# Mutating a minibinder against the SecDF P1 head subdomain

The target was a SecDF P1 head subdomain domain-containing protein from Hyphomicrobiales.

Target sequence: MRLHFALAIGAWIGAATASVFADPLSLSVTKAQATIDPGTGLPVLNLELTPDSRTAFGVWTSDLVGKQITVSIDGIPVISPVVREPIRAGKLQISGDSSMKQLQDWAQRITEGQSKIAVDLKTD

Starting binder: MKKKLKPPATGVKDDGTVFLMNEKAFKFYYEKNKEEVDKAYDAYKEGKPLDESYVSKDEDGFYIRVKTPDGKKIDFYFEDE

A model of the two together, with the target as the first chain:
Amino acid sequence: MRLHFALAIGAWIGAATASVFADPLSLSVTKAQATIDPGTGLPVLNLELTPDSRTAFGVWTSDLVGKQITVSIDGIPVISPVVREPIRAGKLQISGDSSMKQLQDWAQRITEGQSKIAVDLKTD
Amino acid sequence: MKKKLKPPATGVKDDGTVFLMNEKAFKFYYEKNKEEVDKAYDAYKEGKPLDESYVSKDEDGFYIRVKTPDGKKIDFYFEDE
């Protein structure tokens, strides 16, 4: 276990290992758009989070530094990055294995409120 | 000592956009920036000054933050041994 922030607080117990327990988090967006990343030429999904989701995601990721998470759309895993620092940005760009057509369909459905984005701790 | 690259969780654009990369995108960015990343890695391991790259250490390794030509800052994480 990496104890980056737990070491900063490690006067507790103290032996409490920072227990990472994360419920899934739903993310709401104000805008979703599929584009081509000029750096890779690969399709990417651009998300602009609502202010509440930006805050919730920042808090959620702050407890998960060093852990792998999964981003899903309608329960379908899209990407599973490792969290290296809390993610407090209001704009995300997701580079996964989905085709441009799939990302365009998801972007439209997310914008219309018909598809849901969730993040969860990746299981082994 | 081999370089042990691990996918980054994020890249950051100048406007604050966070990029979440799968392994394929990460490897593409590594190969496209290999000269700069390898130079920074070698300089770090030899104790030499780093150019415009940024190095941060943690318990198990270090990362090198490289700015790509398209304006992303990408962390290339390496395990220490």
């Amino acid at each position: 276990m990496r104890l980056h922030f737990a070491l900063a607080i490690g006067a507790w117990i103290g032996a409490a290992t920072a227990s990472v327990f994360a419920d899934p988090l739903s993310l709401s967006v104000t805008k979703a758009q599929a584009t081509i990343d000029p750096g890779t030429g690969l399709p990417v999904l651009n998300l602009e989070l609502t202010p509440d989701s930006r805050t919730a995601f920042g808090v959620w990721t702050s407890d998960l530094v060093g852990k792998q998470i999964t981003v899903s759309i309608d329960g379908i895993p899209v990407i599973s990055p490792v969290v290296r620092e809390p993610i407090r940005a209001g704009k995300l760009q997701i580079s996964g294995d989905s085709s441009m057509k799939q990302l365009q369909d998801w972007a439209q459905r997310i914008t219309e409120g018909q598809s849901k984005i969730a993040v969860d701790l990746k299981t082994d | 000592m081999k370089k042990k690259l691990k996918p980054p969780a994020t890249g950051v654009k100048d406007d604050g956009t966070v990029f979440l990369m799968n392994e394929k995108a990460f490897k593409f960015y590594y190969e496209k920036n290999k000269e700069e990343v390898d130079k920074a890695y070698d300089a770090y391991k030899e104790g030499k000054p780093l150019d415009e790259s940024y190095v941060s250490k943690d318990e198990d390794g270090f990362y090198i933050r490289v700015k790509t030509p398209d304006g992303k800052k990408i962390d290339f994480y390496f395990e220490d041994e």

All structures and binding outcomes described here came from computation, not from experiments.

## Step 1: asparagine 22 to valine

Predicted affinity decreased with valine at this loop position, so the starting design remained the baseline. Asn22 had rested against target Ile79, Ser95 and Gly96 and hydrogen-bonded with Ser95, Gly96 and Asp97. The mutant could not be placed reliably on the target. A branched, nonpolar side chain may have suited this partly polar site poorly.

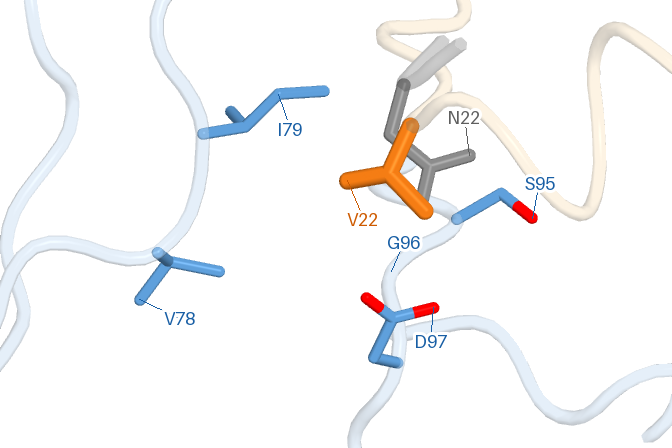
Asparagine 22 (gray) to valine (orange), with target Val78, Ile79, Ser95, Gly96 and Asp97 in blue. Here and below, any dashes link polar atoms that lie close in one sampled model; the description keeps to bonds found in a majority of the models.

## Step 2: lysine 24 to histidine and arginine 65 to glutamine

This pair matched the baseline in silico and was not kept. In the first helix, His24 settled against target Leu42, which lysine had only grazed. In the fourth strand, Gln65 gave up arginine's salt bridge to target Glu85. Either those contacts mattered little or the changes offset each other.

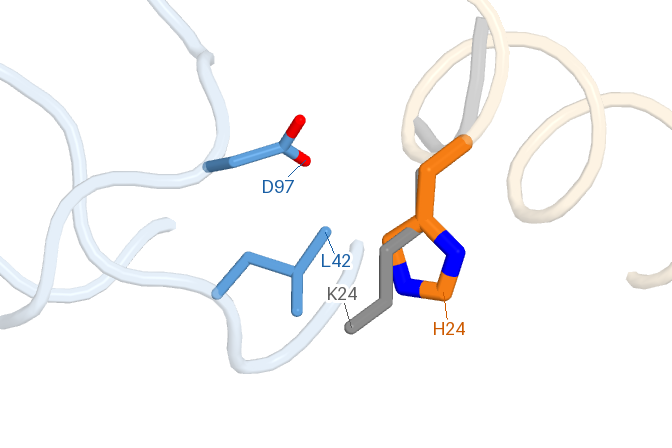
Lysine 24 to histidine, with target Leu42 and Asp97.

## Step 3: serine 56 to glutamate

Glutamate here left predicted affinity essentially unchanged, and the baseline stood. Neither side chain at this third-strand position made lasting contact with the target.

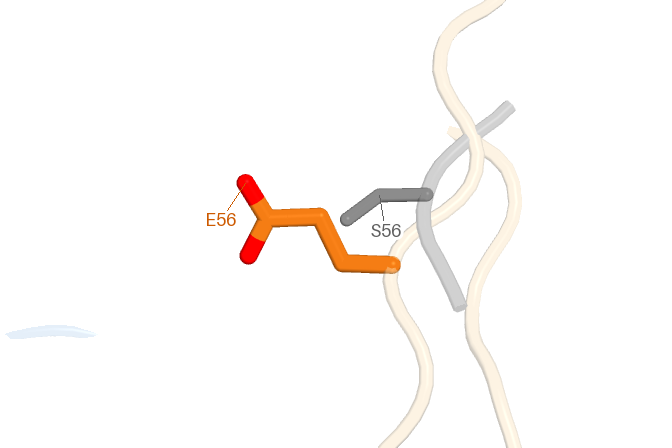
Serine 56 to glutamate, with no target residue near enough to show.

## Step 4: aspartate 58 to phenylalanine

The phenylalanine variant performed on par with the baseline in silico and was set aside. Its ring reached from the third strand to target Val65, whereas aspartate had lacked a stable partner. The extra hydrophobic contact apparently added little.

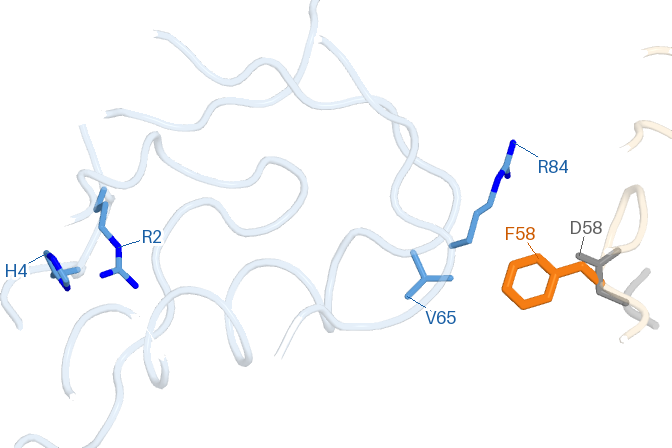
Aspartate 58 to phenylalanine, with target Arg2, His4, Val65 and Arg84.

## Step 5: asparagine 22 to leucine and aspartate 60 to asparagine

Predicted affinity decreased sharply with these two loop mutations, and both were dropped. No dependable binding arrangement emerged. Asp60 had made no persistent target contact, so the likelier cause was again the replacement of hydrogen-bonding Asn22 with a nonpolar residue, although the pair was not separated.

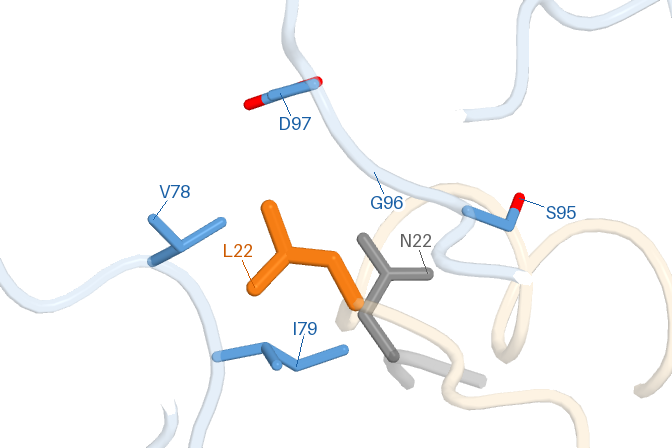
Asparagine 22 to leucine, with target Val78, Ile79, Ser95, Gly96 and Asp97.

## Step 6: phenylalanine 19 to leucine and asparagine 22 to lysine

Together these outperformed the starting design in silico and became the baseline. In the second strand, Leu19 lay against target Gln93, as phenylalanine had. Lys22 kept the backbone pairing with target Ser95, lost the hydrogen bonds to Gly96 and Asp97, and gained one to the Val78 backbone. Binder Pro8 also met target Ile79.

Lysine combines a long, packable stem with a hydrogen-bonding tip, which may have suited this site, though this step alone could not assign credit.

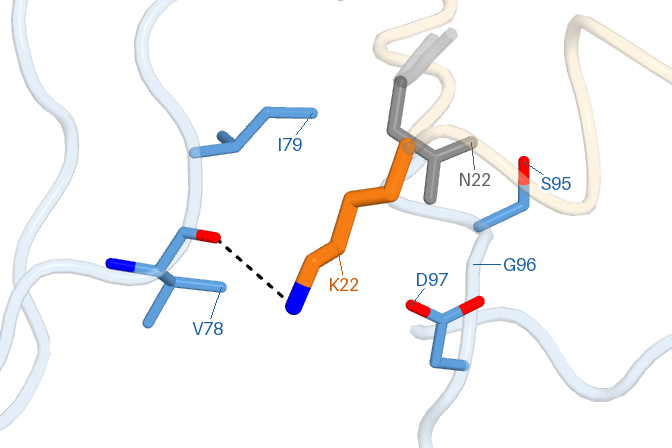
Asparagine 22 to lysine, with target Val78, Ile79, Ser95, Gly96 and Asp97.

## Step 7: tyrosine 29 to methionine and glutamate 59 to serine

Predicted affinity held steady, and neither mutation was adopted. Met29 preserved tyrosine's contact with target Thr40, suggesting that this helix position did not need a ring, although binder Phe28 lost touch with target Gly39. Loop position 59 stayed out of the interface.

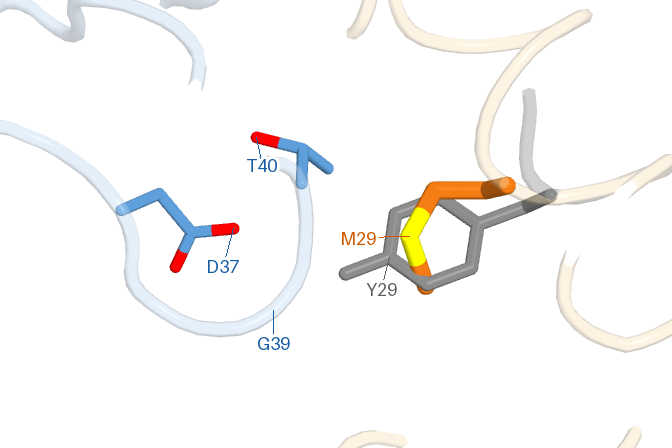
Tyrosine 29 to methionine, with target Asp37, Gly39 and Thr40.

## Step 8: proline 7 to alanine and serine 56 to glutamate

This combination increased predicted affinity and was carried forward. Ala7 brushed target Gln68, Ser80 and Val82 from a loop where proline had made no lasting contact. Glu56 formed a salt bridge with target Arg84, which serine had scarcely reached. Binder Tyr77 gained contact with target Val82, while Lys22 let go of target Val78 and Ile79.

Glu56 alone had been neutral in step 3, so any benefit from its bridge probably depended on Ala7 or the step 6 mutations.

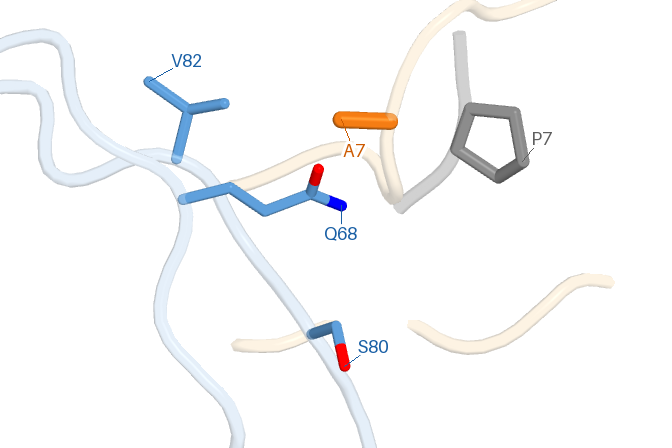
Proline 7 to alanine, with target Gln68, Ser80 and Val82.

## Step 9: lysine 22 to asparagine

Restoring asparagine caused a large decrease in predicted affinity, so lysine stayed. Asn22 recovered its hydrogen bond to target Asp97, but binder Pro8 lost target Ile79 and Ser80, and binder Ala25 lost target Ser95. This single mutation showed that Lys22 mattered in this background, perhaps by supporting the packing around it. Polarity alone was evidently not enough.

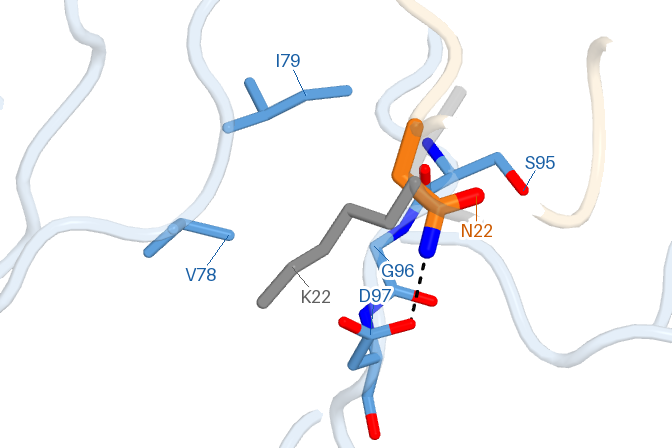
Lysine 22 to asparagine, with target Val78, Ile79, Ser95, Gly96 and Asp97.

## Step 10: phenylalanine 28 to lysine and glutamate 56 to isoleucine

The double mutant underperformed in silico and was discarded. In the helix, Lys28 touched target Thr40 and Leu42, where the ring had covered Gly39 and Thr40. Uncharged Ile56 could not form a salt bridge with target Arg84, and binder Asp75 lost its bridge to that arginine too. Losing both was a plausible cause, but removing the ring may also have contributed.

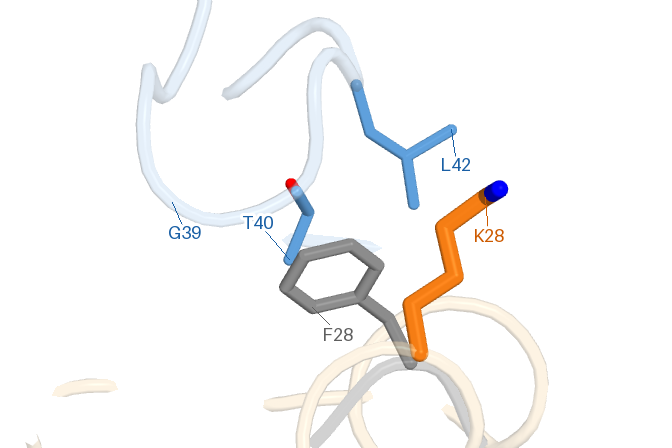
Phenylalanine 28 to lysine, with target Gly39, Thr40 and Leu42.

## Step 11: aspartate 15 to leucine and glutamate 23 to alanine

Removing these two acids decreased predicted affinity steeply, and the baseline was retained. Loop residue Asp15 had only skimmed target Ala89 and Lys91, and helix residue Glu23 had hardly met target Asp97. The mutant gave no trustworthy complex, and such faint contacts did not explain so large a loss.

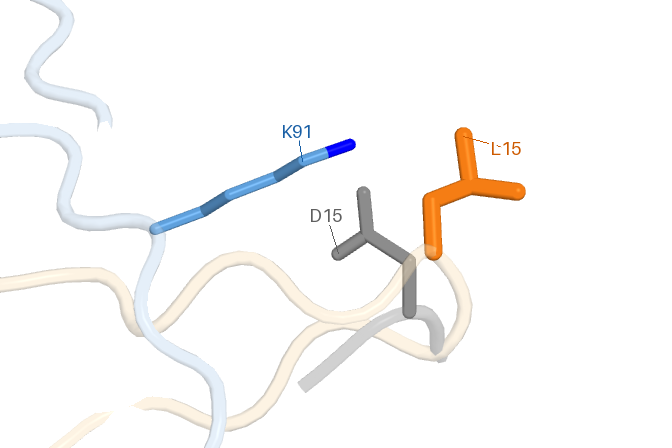
Aspartate 15 to leucine, with target Lys91.

## Step 12: lysine 24 to tyrosine and lysine 72 to tyrosine

With two new tyrosines, the design underperformed the baseline in silico and was not kept. Tyr24 held on to target Leu42 but not Gly96. In the fifth strand, Tyr72 lost lysine's salt bridge to target Asp37 and found no replacement. That missing charge pair may have been the main cost, though it was not tested alone.

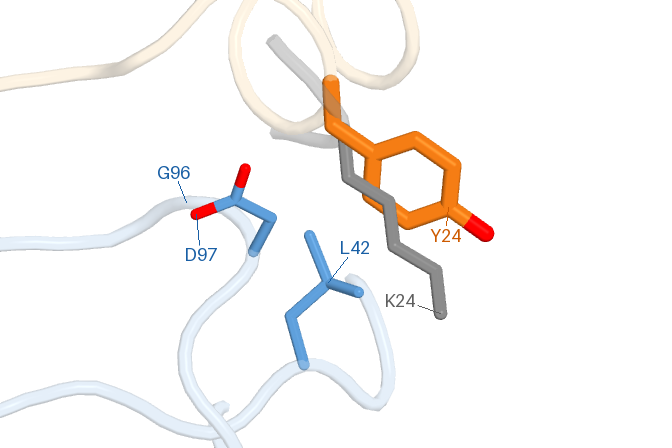
Lysine 24 to tyrosine, with target Leu42, Gly96 and Asp97.

## Step 13: arginine 65 to glutamate and aspartate 75 to glutamate

Predicted affinity decreased, so both mutations were rejected. Glu65 removed a positive charge near target Arg84 but found no stable partner. In the fifth strand, Glu75 kept the salt bridge to that arginine while losing aspartate's close packing against it. The fit around the arginine may have mattered more than added negative charge.

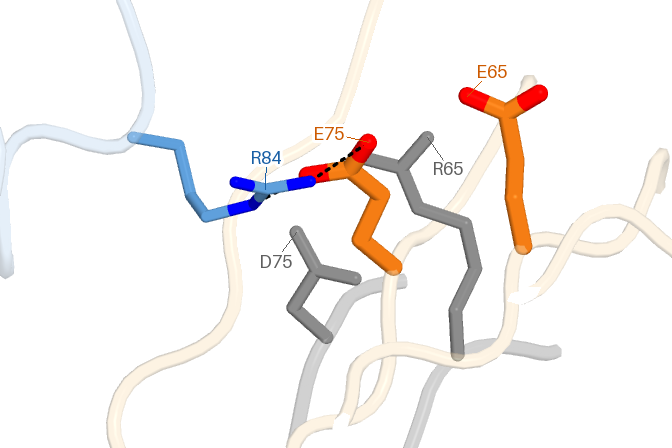
Aspartate 75 to glutamate and arginine 65 to glutamate, with target Arg84.

## Step 14: leucine 20 to isoleucine

Isoleucine underperformed leucine in silico, leaving the baseline in place. This second-strand residue still paired with the backbone of target Gln93 and Ser95 and touched Ile79 and Pro81, but it no longer reached Ile94. Branching nearer the backbone probably filled this hydrophobic patch less well.

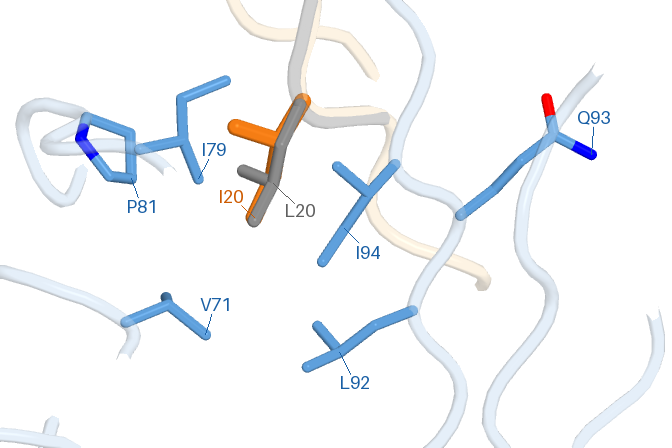
Leucine 20 to isoleucine, with target Val71, Ile79, Pro81, Leu92, Gln93 and Ile94.

## Step 15: leucine 19 to asparagine

Asparagine here greatly decreased predicted affinity, and leucine was retained. Both leucine and the original phenylalanine had leaned on target Gln93, whereas Asn19 made only glancing contact. Asparagine is also a poor strand former, so it may have unsettled the segment that paired with the target.

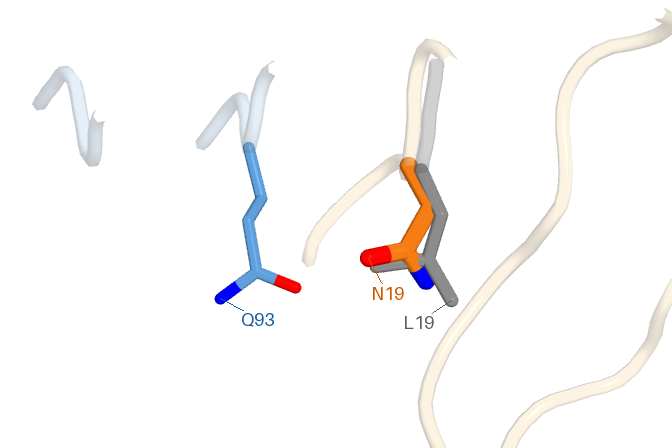
Leucine 19 to asparagine, with target Gln93.

## Step 16: tyrosine 54 to isoleucine

Predicted affinity increased with isoleucine in this loop, making it the new baseline. Tyr54 had grazed target Arg84, and Ile54 had no lasting target contact, so the benefit was presumably indirect. Binder Ala7 now packed against target Val82 and Lys22 regained its hydrogen bond to the target Val78 backbone, while binder Tyr29 lost one to target Asp37.

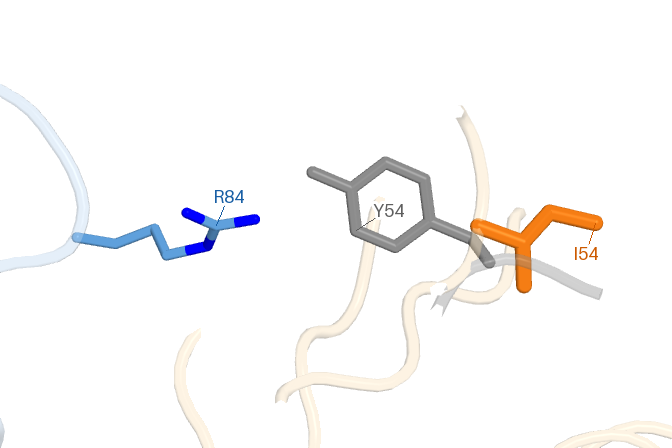
Tyrosine 54 to isoleucine, with target Arg84.

## The resulting design and what this target wanted

The best design came from step 16 and far outperformed the start in silico. It carried proline 7 to alanine, phenylalanine 19 to leucine, asparagine 22 to lysine, tyrosine 54 to isoleucine and serine 56 to glutamate.

Final binder: MKKKLKAPATGVKDDGTVLLMKEKAFKFYYEKNKEEVDKAYDAYKEGKPLDESIVEKDEDGFYIRVKTPDGKKIDFYFEDE

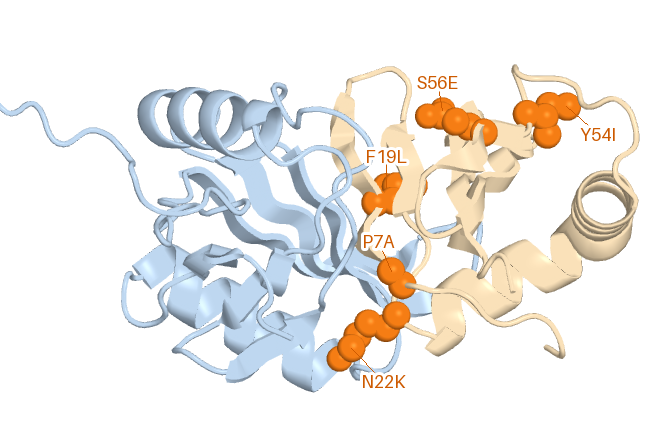
The final complex, with the target pale blue, the binder pale orange and the mutated side chains as orange spheres.

The predictions favored a binder strand paired with the backbone of target Lys91, Gln93 and Ser95, through binder Val18, Leu20 and the adjoining loop residue Lys22. Nonpolar side chains suited that strand: Val18 against target Ile87 and Leu92, Leu19 against Gln93, and Leu20 against Ile79, Pro81 and Ile94. At position 22, lysine was the preferred residue among those tried.

Around this core, the favored design matched charges, with binder Glu56 and Asp75 at target Arg84, binder Lys72 at target Asp37, and binder Asp15 at target Lys91. Support for these pairs came from double mutations, so their individual value remained uncertain. Isoleucine was also preferred over tyrosine at position 54, just outside the interface.

The predictions argued against asparagine at 19, isoleucine at 20, and valine, asparagine or probably leucine at 22, and against trading those salt-bridging residues for uncharged ones.